Scientist: How does a binder grip a surface where hydrophobic side chains on strands lie among lysines, arginines and loop aspartates? That is the problem at this site on a bacterial biotin carboxyl carrier protein of acetyl-CoA carboxylase. The binder is a nanobody.

The target sequence: MSAERADGLVAIEAAVTSVFYRRPSPGDPPFVEEGSQVNEDSVVCLLEIMKCFRSVPAAVKGKVVKIVAQNENYVKKGDVLMLIRPEK

The starting nanobody: QVQLVESGGALVQPGGSLRLSCAASGFTSSVYVDSWYRQAPGKEREWVAAILSDSSYTSYEDSVKGRFTISRDDARNTVYLQMNSLKPEDTAVYYCARWDLGRGGSKYYWGQGTQVTVSS

Structure prediction before any mutation:
Amino acid sequence: MSAERADGLVAIEAAVTSVFYRRPSPGDPPFVEEGSQVNEDSVVCLLEIMKCFRSVPAAVKGKVVKIVAQNENYVKKGDVLMLIRPEK
Amino acid sequence: QVQLVESGGALVQPGGSLRLSCAASGFTSSVYVDSWYRQAPGKEREWVAAILSDSSYTSYEDSVKGRFTISRDDARNTVYLQMNSLKPEDTAVYYCARWDLGRGGSKYYWGQGTQVTVSS
């Protein structure tokens, strides 16, 4: 879904307006932190729509550079959730 | 409103150095990526360098690596491009751009450009 930009960053965007969660549940650690290494299938967050939760994979191998969205806040379709620097 | 203003473009000799500045005003987001682009006459605008708002990430187009350095001065809300070992091929209008990652999806903002000419 995400394409590498000229600046070498990949943006993970919200596919739908939803609530953003950094962790599986309030007592768990976050799926990722800034600096985390991820693979294509690594879950990086959850998006909640009407009490249905969907896992969001990184979809690229690389390093999380910035987590832009704030935990438990609404995000609109198209909002950038985080930026990843892909590995070569 | 929001504004990006480039300055520092000049005529310089090959092998010379120049520092471009991009002053940002009116922006409220704390997360963004600032970039320099350039456009030579008759050519498409091309990306040159980028820096994340917290300076933790920088990247450069291959032809400028080792010669150009992008940096930030947060107190002045200004992005710089230090250009060393300039070549005639670096002649272009240089544009500052900001990819604002605030709410409502990403938005790009552009400055008006500053002319850099590398000639004997």

Colleague: All structures and binding effects here are computed predictions, not experimental findings. Numbering is sequential along each chain, with no antibody scheme.

At the start, the binder's V31 in CDR1 rests on target K66 and V68, and its framework W47 on target A6 and D7. CDR2 reaches target D7, L9, V65, K66 and R85, while CDR3 covers target R5, A11, V68, D79, V80 and L83. Each mutant is compared with the best design so far, the reference.

Scientist: Is R to P at position 103, in CDR3, harmful or helpful?

Colleague: Helpful, the predictions say. R103 only grazes target D79, P103 makes no lasting contact, and the binder's G104 loses its backbone hydrogen bond to D79. The contacts don't explain the gain, though proline may usefully stiffen the loop. This mutant becomes the reference.

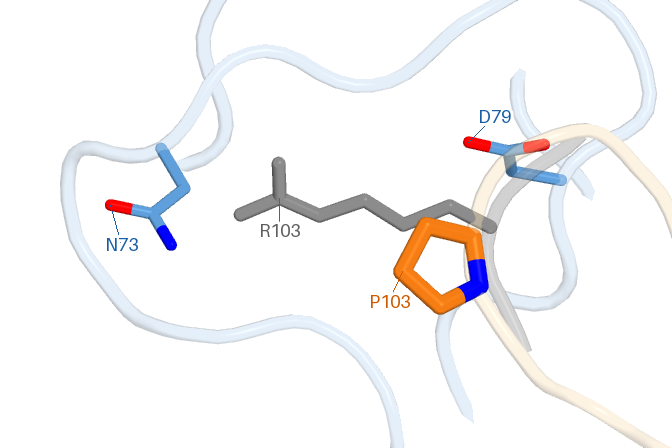
R to P at position 103, with the old side chain gray, the new one orange, and target N73 and D79 blue. Only one of the repeated predictions is pictured each time, with dashes for its possible hydrogen bonds; only those that persist from model to model count as bonds in the text.

Scientist: Does W to Y at position 99, also in CDR3, enhance binding?

Colleague: No, it greatly reduces predicted binding. W99 lies against target R5, A11, V80 and L83, whereas tyrosine keeps only R5. The smaller ring probably cannot span the hydrophobic patch, so tryptophan stays.

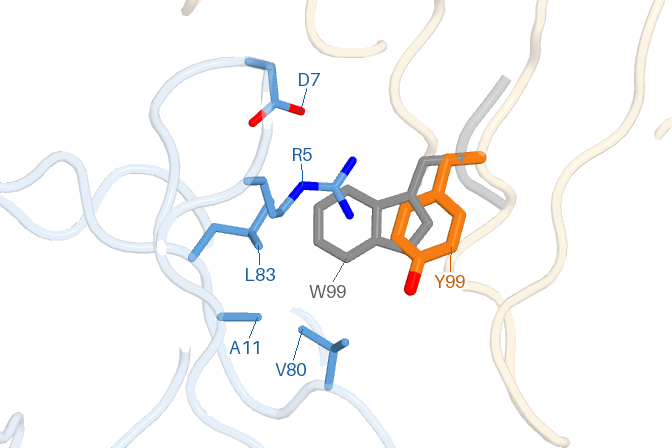
W to Y at position 99, with target R5, D7, A11, V80 and L83.

Scientist: Is binding lower or higher after T to I at position 58, in CDR2?

Colleague: Higher, as modelled. Neither residue has a steady contact with the target, so the interface offers no direct explanation. Isoleucine might help settle the neighboring binder residues Y57 and S59, which do touch it. The substitution joins P103 in the reference.

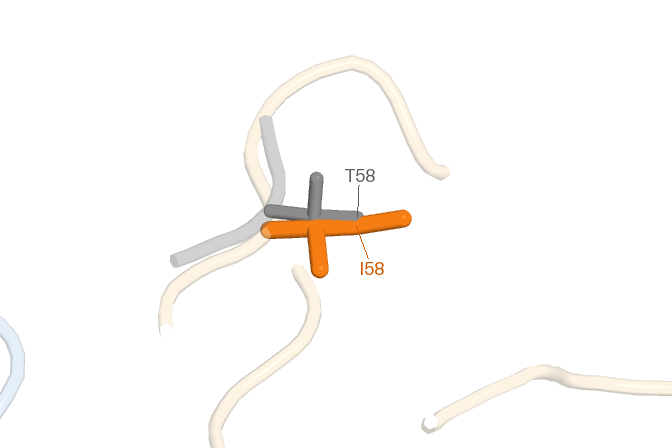
T to I at position 58, with no target residue near enough to be drawn.

Scientist: Next door, does Y to N at position 57 help or harm?

Colleague: It harms predicted binding severely. Y57 hydrogen-bonds to the backbone of target D7 and leans on target L9, V65 and R85. The mutant cannot be placed reliably on the target, so its contacts are unknown. Asparagine is presumably too short and polar to do both jobs, and the reference stands.

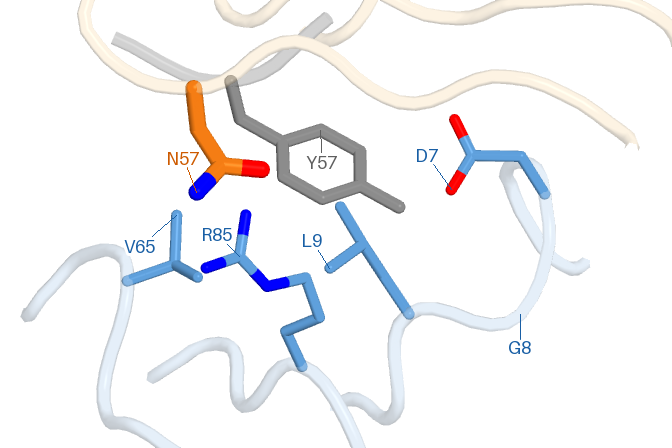
Y to N at position 57, with target D7, G8, L9, V65 and R85.

Scientist: Does G to S at position 105, in CDR3, improve binding?

Colleague: No, computed binding is about the same. The backbone of G105 hydrogen-bonds to target D79, while serine merely brushes that residue. This suggests that the bond can be lost at little net cost. The reference keeps glycine.

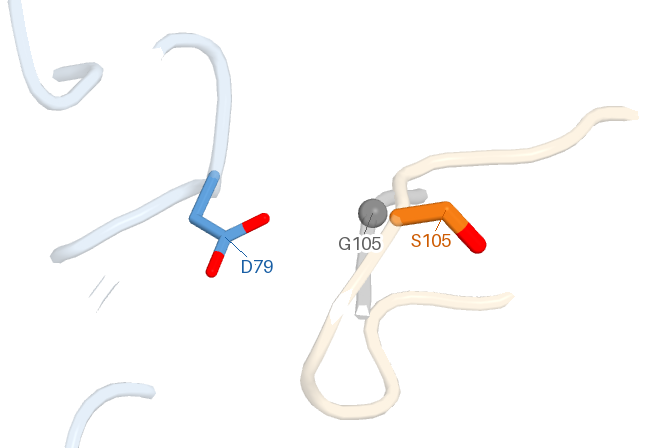
G to S at position 105, with target D79.

Scientist: Is binding lower or higher with D to S at position 54, in CDR2?

Colleague: Much lower, by prediction. D54 forms a salt bridge with target K66, and the short, neutral serine has no stable contact. The binder's A50 comes to rest on target D7, but that seems a poor exchange for the charge pair. Aspartate stays.

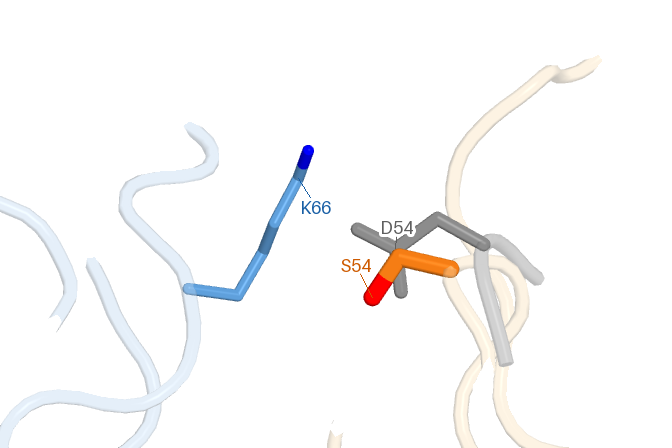
D to S at position 54, with target K66.

Scientist: Is S to Y at position 106, in CDR3, harmful or helpful?

Colleague: Harmful, according to the model. Serine skims target V80 and tyrosine skims target G78. Elsewhere, binder W99 loses its packing against target A11, and binder G105 its hydrogen bond to target D79. The bulky ring may shift the whole loop, and it is not kept.

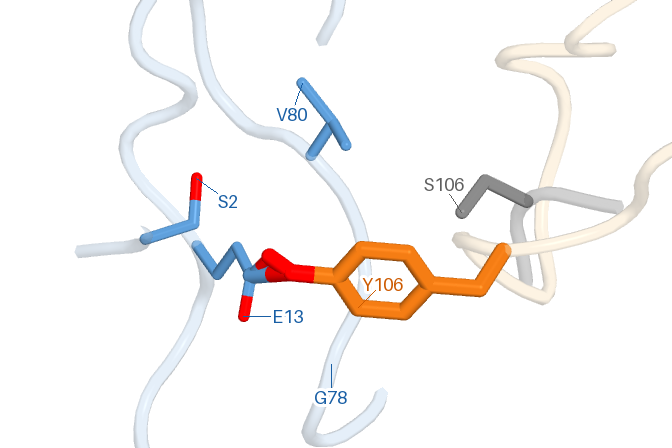
S to Y at position 106, with target S2, E13, G78 and V80.

Scientist: Does D to Q at position 54 strengthen binding?

Colleague: No, it is expected to weaken it greatly. Glutamine hardly touches target K66 and cannot form a salt bridge. Binder Y57 also loses its hydrogen bond to target D7, although binder G104 regains its bond to target D79. With serine and glutamine both faring badly, the negative charge is probably what counts. D54 remains.

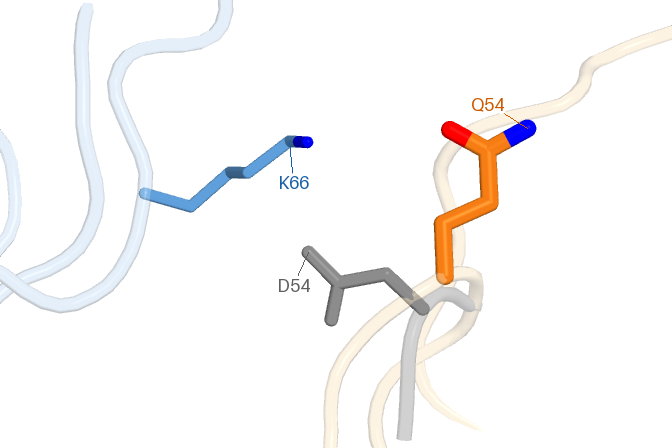
D to Q at position 54, with target K66.

Scientist: Is binding lower or higher after V to I at position 31, in CDR1?

Colleague: Neither; the prediction is essentially the same. Both side chains sit against target K66 and V68, so the extra carbon seems to fit without adding anything. The reference is unchanged.

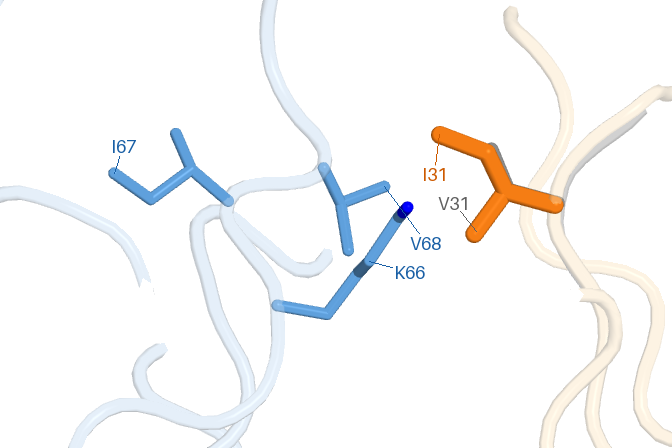
V to I at position 31, with target K66, I67 and V68.

Scientist: Take Y to W at position 57 together with G to R at position 105. Harmful or helpful?

Colleague: Very harmful, in the model. W57 still meets target L9 and V65 but gives up target R85 and the hydrogen bond to the target's D7 backbone, which binder S59 also lets go. R105 only grazes target D79, while binder G104 gains a backbone bond to it. Tryptophan may suit the polar part of this spot poorly, but the two effects can't be separated. Neither substitution is kept.

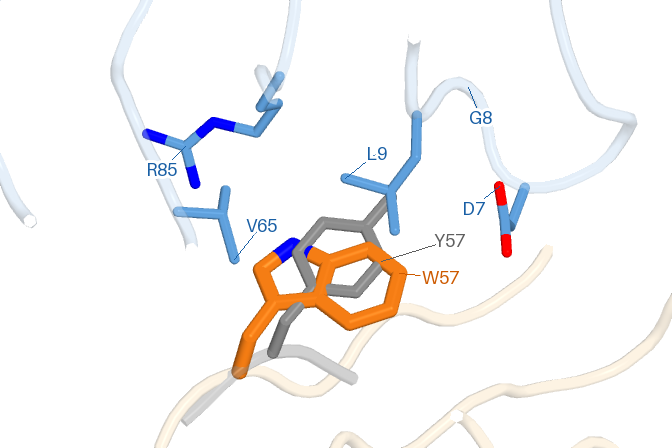
Y to W at position 57, with target D7, G8, L9, V65 and R85.

Scientist: Does G to P at position 105 enhance binding?

Colleague: No, predicted binding drops sharply. Proline loses the hydrogen bond to target D79 and makes no steady contact, and binder V31 slips off target K66. Serine loses that same bond harmlessly, so the likelier cause is proline's constrained backbone distorting the loop. Glycine stays.

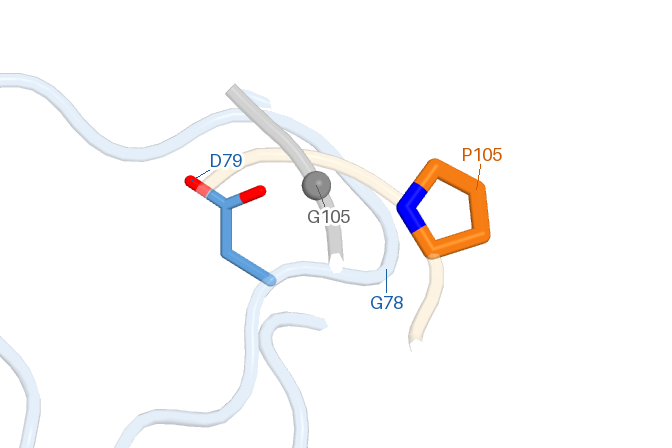
G to P at position 105, with target G78 and D79.

Scientist: Is binding lower or higher with Y to I at position 57 plus S to T at position 106?

Colleague: Far lower, as computed. No trustworthy bound arrangement emerges, so the new contacts can't be described. In the reference, S106 just skims target V80, while Y57 engages target D7, L9, V65 and R85. That makes the loss of tyrosine the main suspect, though the pair doesn't isolate it. The reference holds.

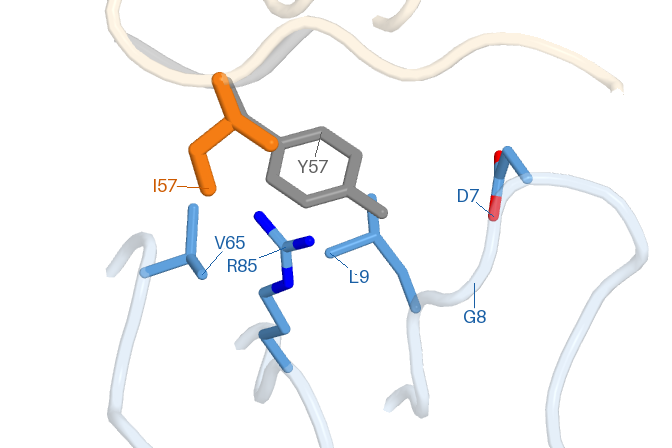
Y to I at position 57, laid onto the reference pose, with target D7, G8, L9, V65 and R85.

Scientist: Is V to I at position 31, combined with Y to D at position 108 in CDR3, harmful or helpful?

Colleague: Helpful, by prediction. I31 keeps valine's contacts with target K66 and V68. Where Y108 hydrogen-bonds to target R5, D108 forms a salt bridge, and binder G104 recovers its backbone bond to target D79. Since I31 alone changes little, the new charge pair probably supplies the gain, although the two could cooperate. Both enter the reference.

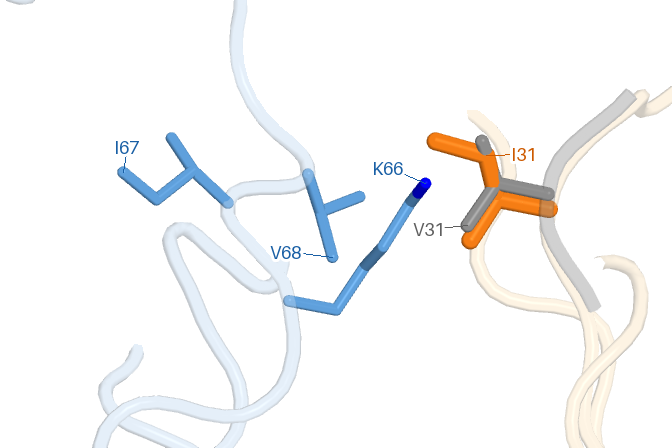
V to I at position 31, with target K66, I67 and V68.

Scientist: Does S to Y at position 56 in CDR2, along with G to K at position 105, improve binding?

Colleague: No, it reduces modelled binding. S56 lightly touches target V65, and tyrosine finds no lasting partner. K105 loses the backbone bond to target D79 and scarcely meets it, despite their opposite charges. Both add bulk with no evident return, and either could be responsible. Neither is carried forward.

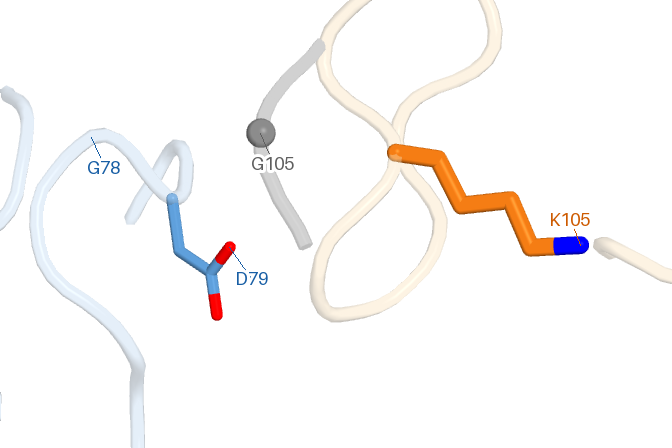
G to K at position 105, with target G78 and D79.

Scientist: Is binding lower or higher after L to Y at position 52 and Y to F at position 57, both in CDR2?

Colleague: Much lower, the model predicts. Y52 rests on target K66, as leucine does. F57 keeps target L9 and V65 but loses R85 and the bond to the D7 backbone. Binder S59 switches its hydrogen bond from target D7 to R85, and binder S56 gains one to target K66. Meanwhile, binder I31 leaves target K66, and binder L101 leaves target V68. The missing hydroxyl at 57, the larger ring at 52, or both may shift the binder. The reference stands.

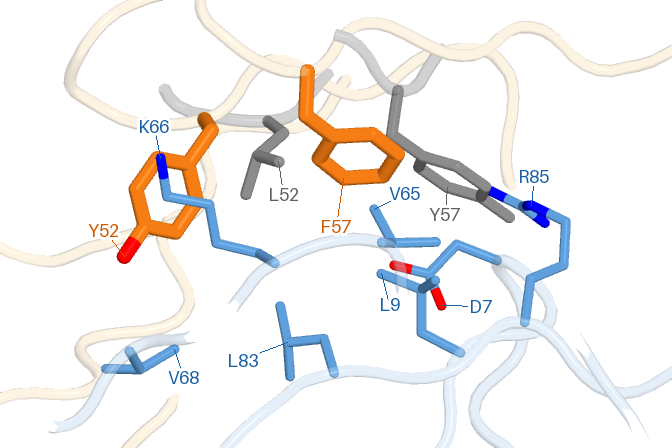
Y to F at position 57 and L to Y at position 52, with target D7, L9, V65, K66, V68, L83 and R85.

Scientist: Does Y to K at position 57, with S to R at position 59 in the same loop, help or harm?

Colleague: It does great harm to predicted binding. Y57 and S59 both hydrogen-bond to the backbone of target D7, whereas the mutant has no dependable placement from which to read contacts. Long, positive side chains might disrupt those bonds and repel target R85, but neither can be blamed alone. Both are set aside.

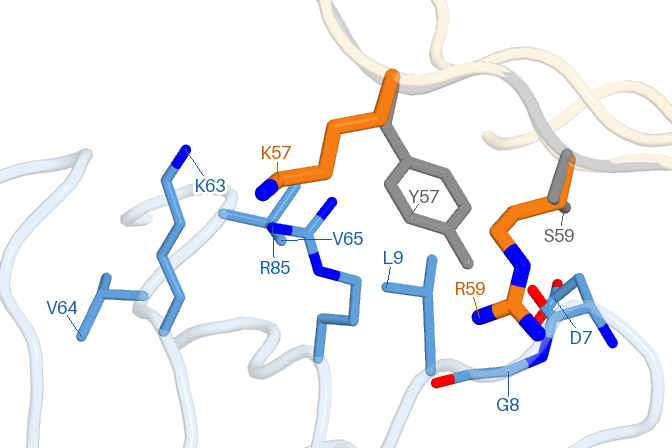
Y to K at position 57 and S to R at position 59, laid onto the reference pose, with target residues including D7, L9, K63, V65 and R85.

Scientist: Which design ranks highest overall?

Colleague: The one combining R to P at position 103, T to I at position 58, V to I at position 31 and Y to D at position 108. Its predicted binding is far better than the starting nanobody's, and its interface is modelled with confidence.

Its sequence: QVQLVESGGALVQPGGSLRLSCAASGFTSSIYVDSWYRQAPGKEREWVAAILSDSSYISYEDSVKGRFTISRDDARNTVYLQMNSLKPEDTAVYYCARWDLGPGGSKDYWGQGTQVTVSS

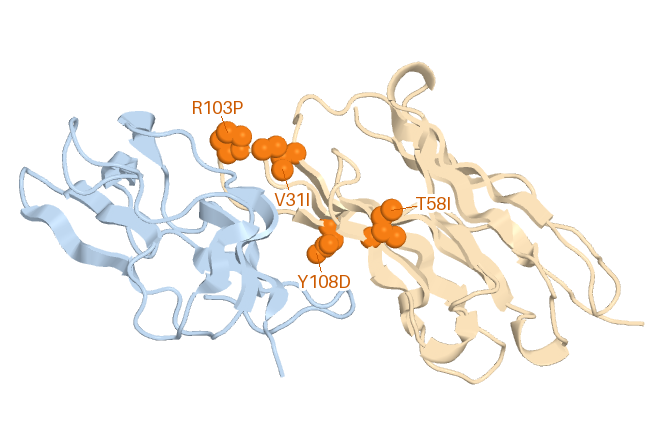
The whole final complex, with the target pale blue, the binder pale orange and the side chains that differ from the start as orange spheres.

Scientist: So what does this target want from a binder?

Colleague: The predictions favor acidic side chains facing its positive charges: binder D54 for target K66, and binder D108 for target R5. They favor tryptophan at 99, broad enough to cover target R5, A11 and L83, and tyrosine at 57, which packs against target L9, V65 and R85 while bonding to the D7 backbone. Valine or isoleucine serves at 31. The binder's W47, L52 and L101 add packing, and its S59, G104 and G105 add hydrogen bonds. Binder P103 and I58 are favored too, perhaps for shaping their loops.

The predictions argue against neutral residues at 54, a smaller ring at 99, proline at 105 and a bulky ring at 106. Every mutant that replaces Y57 also fares far worse, though most of those carry a second substitution.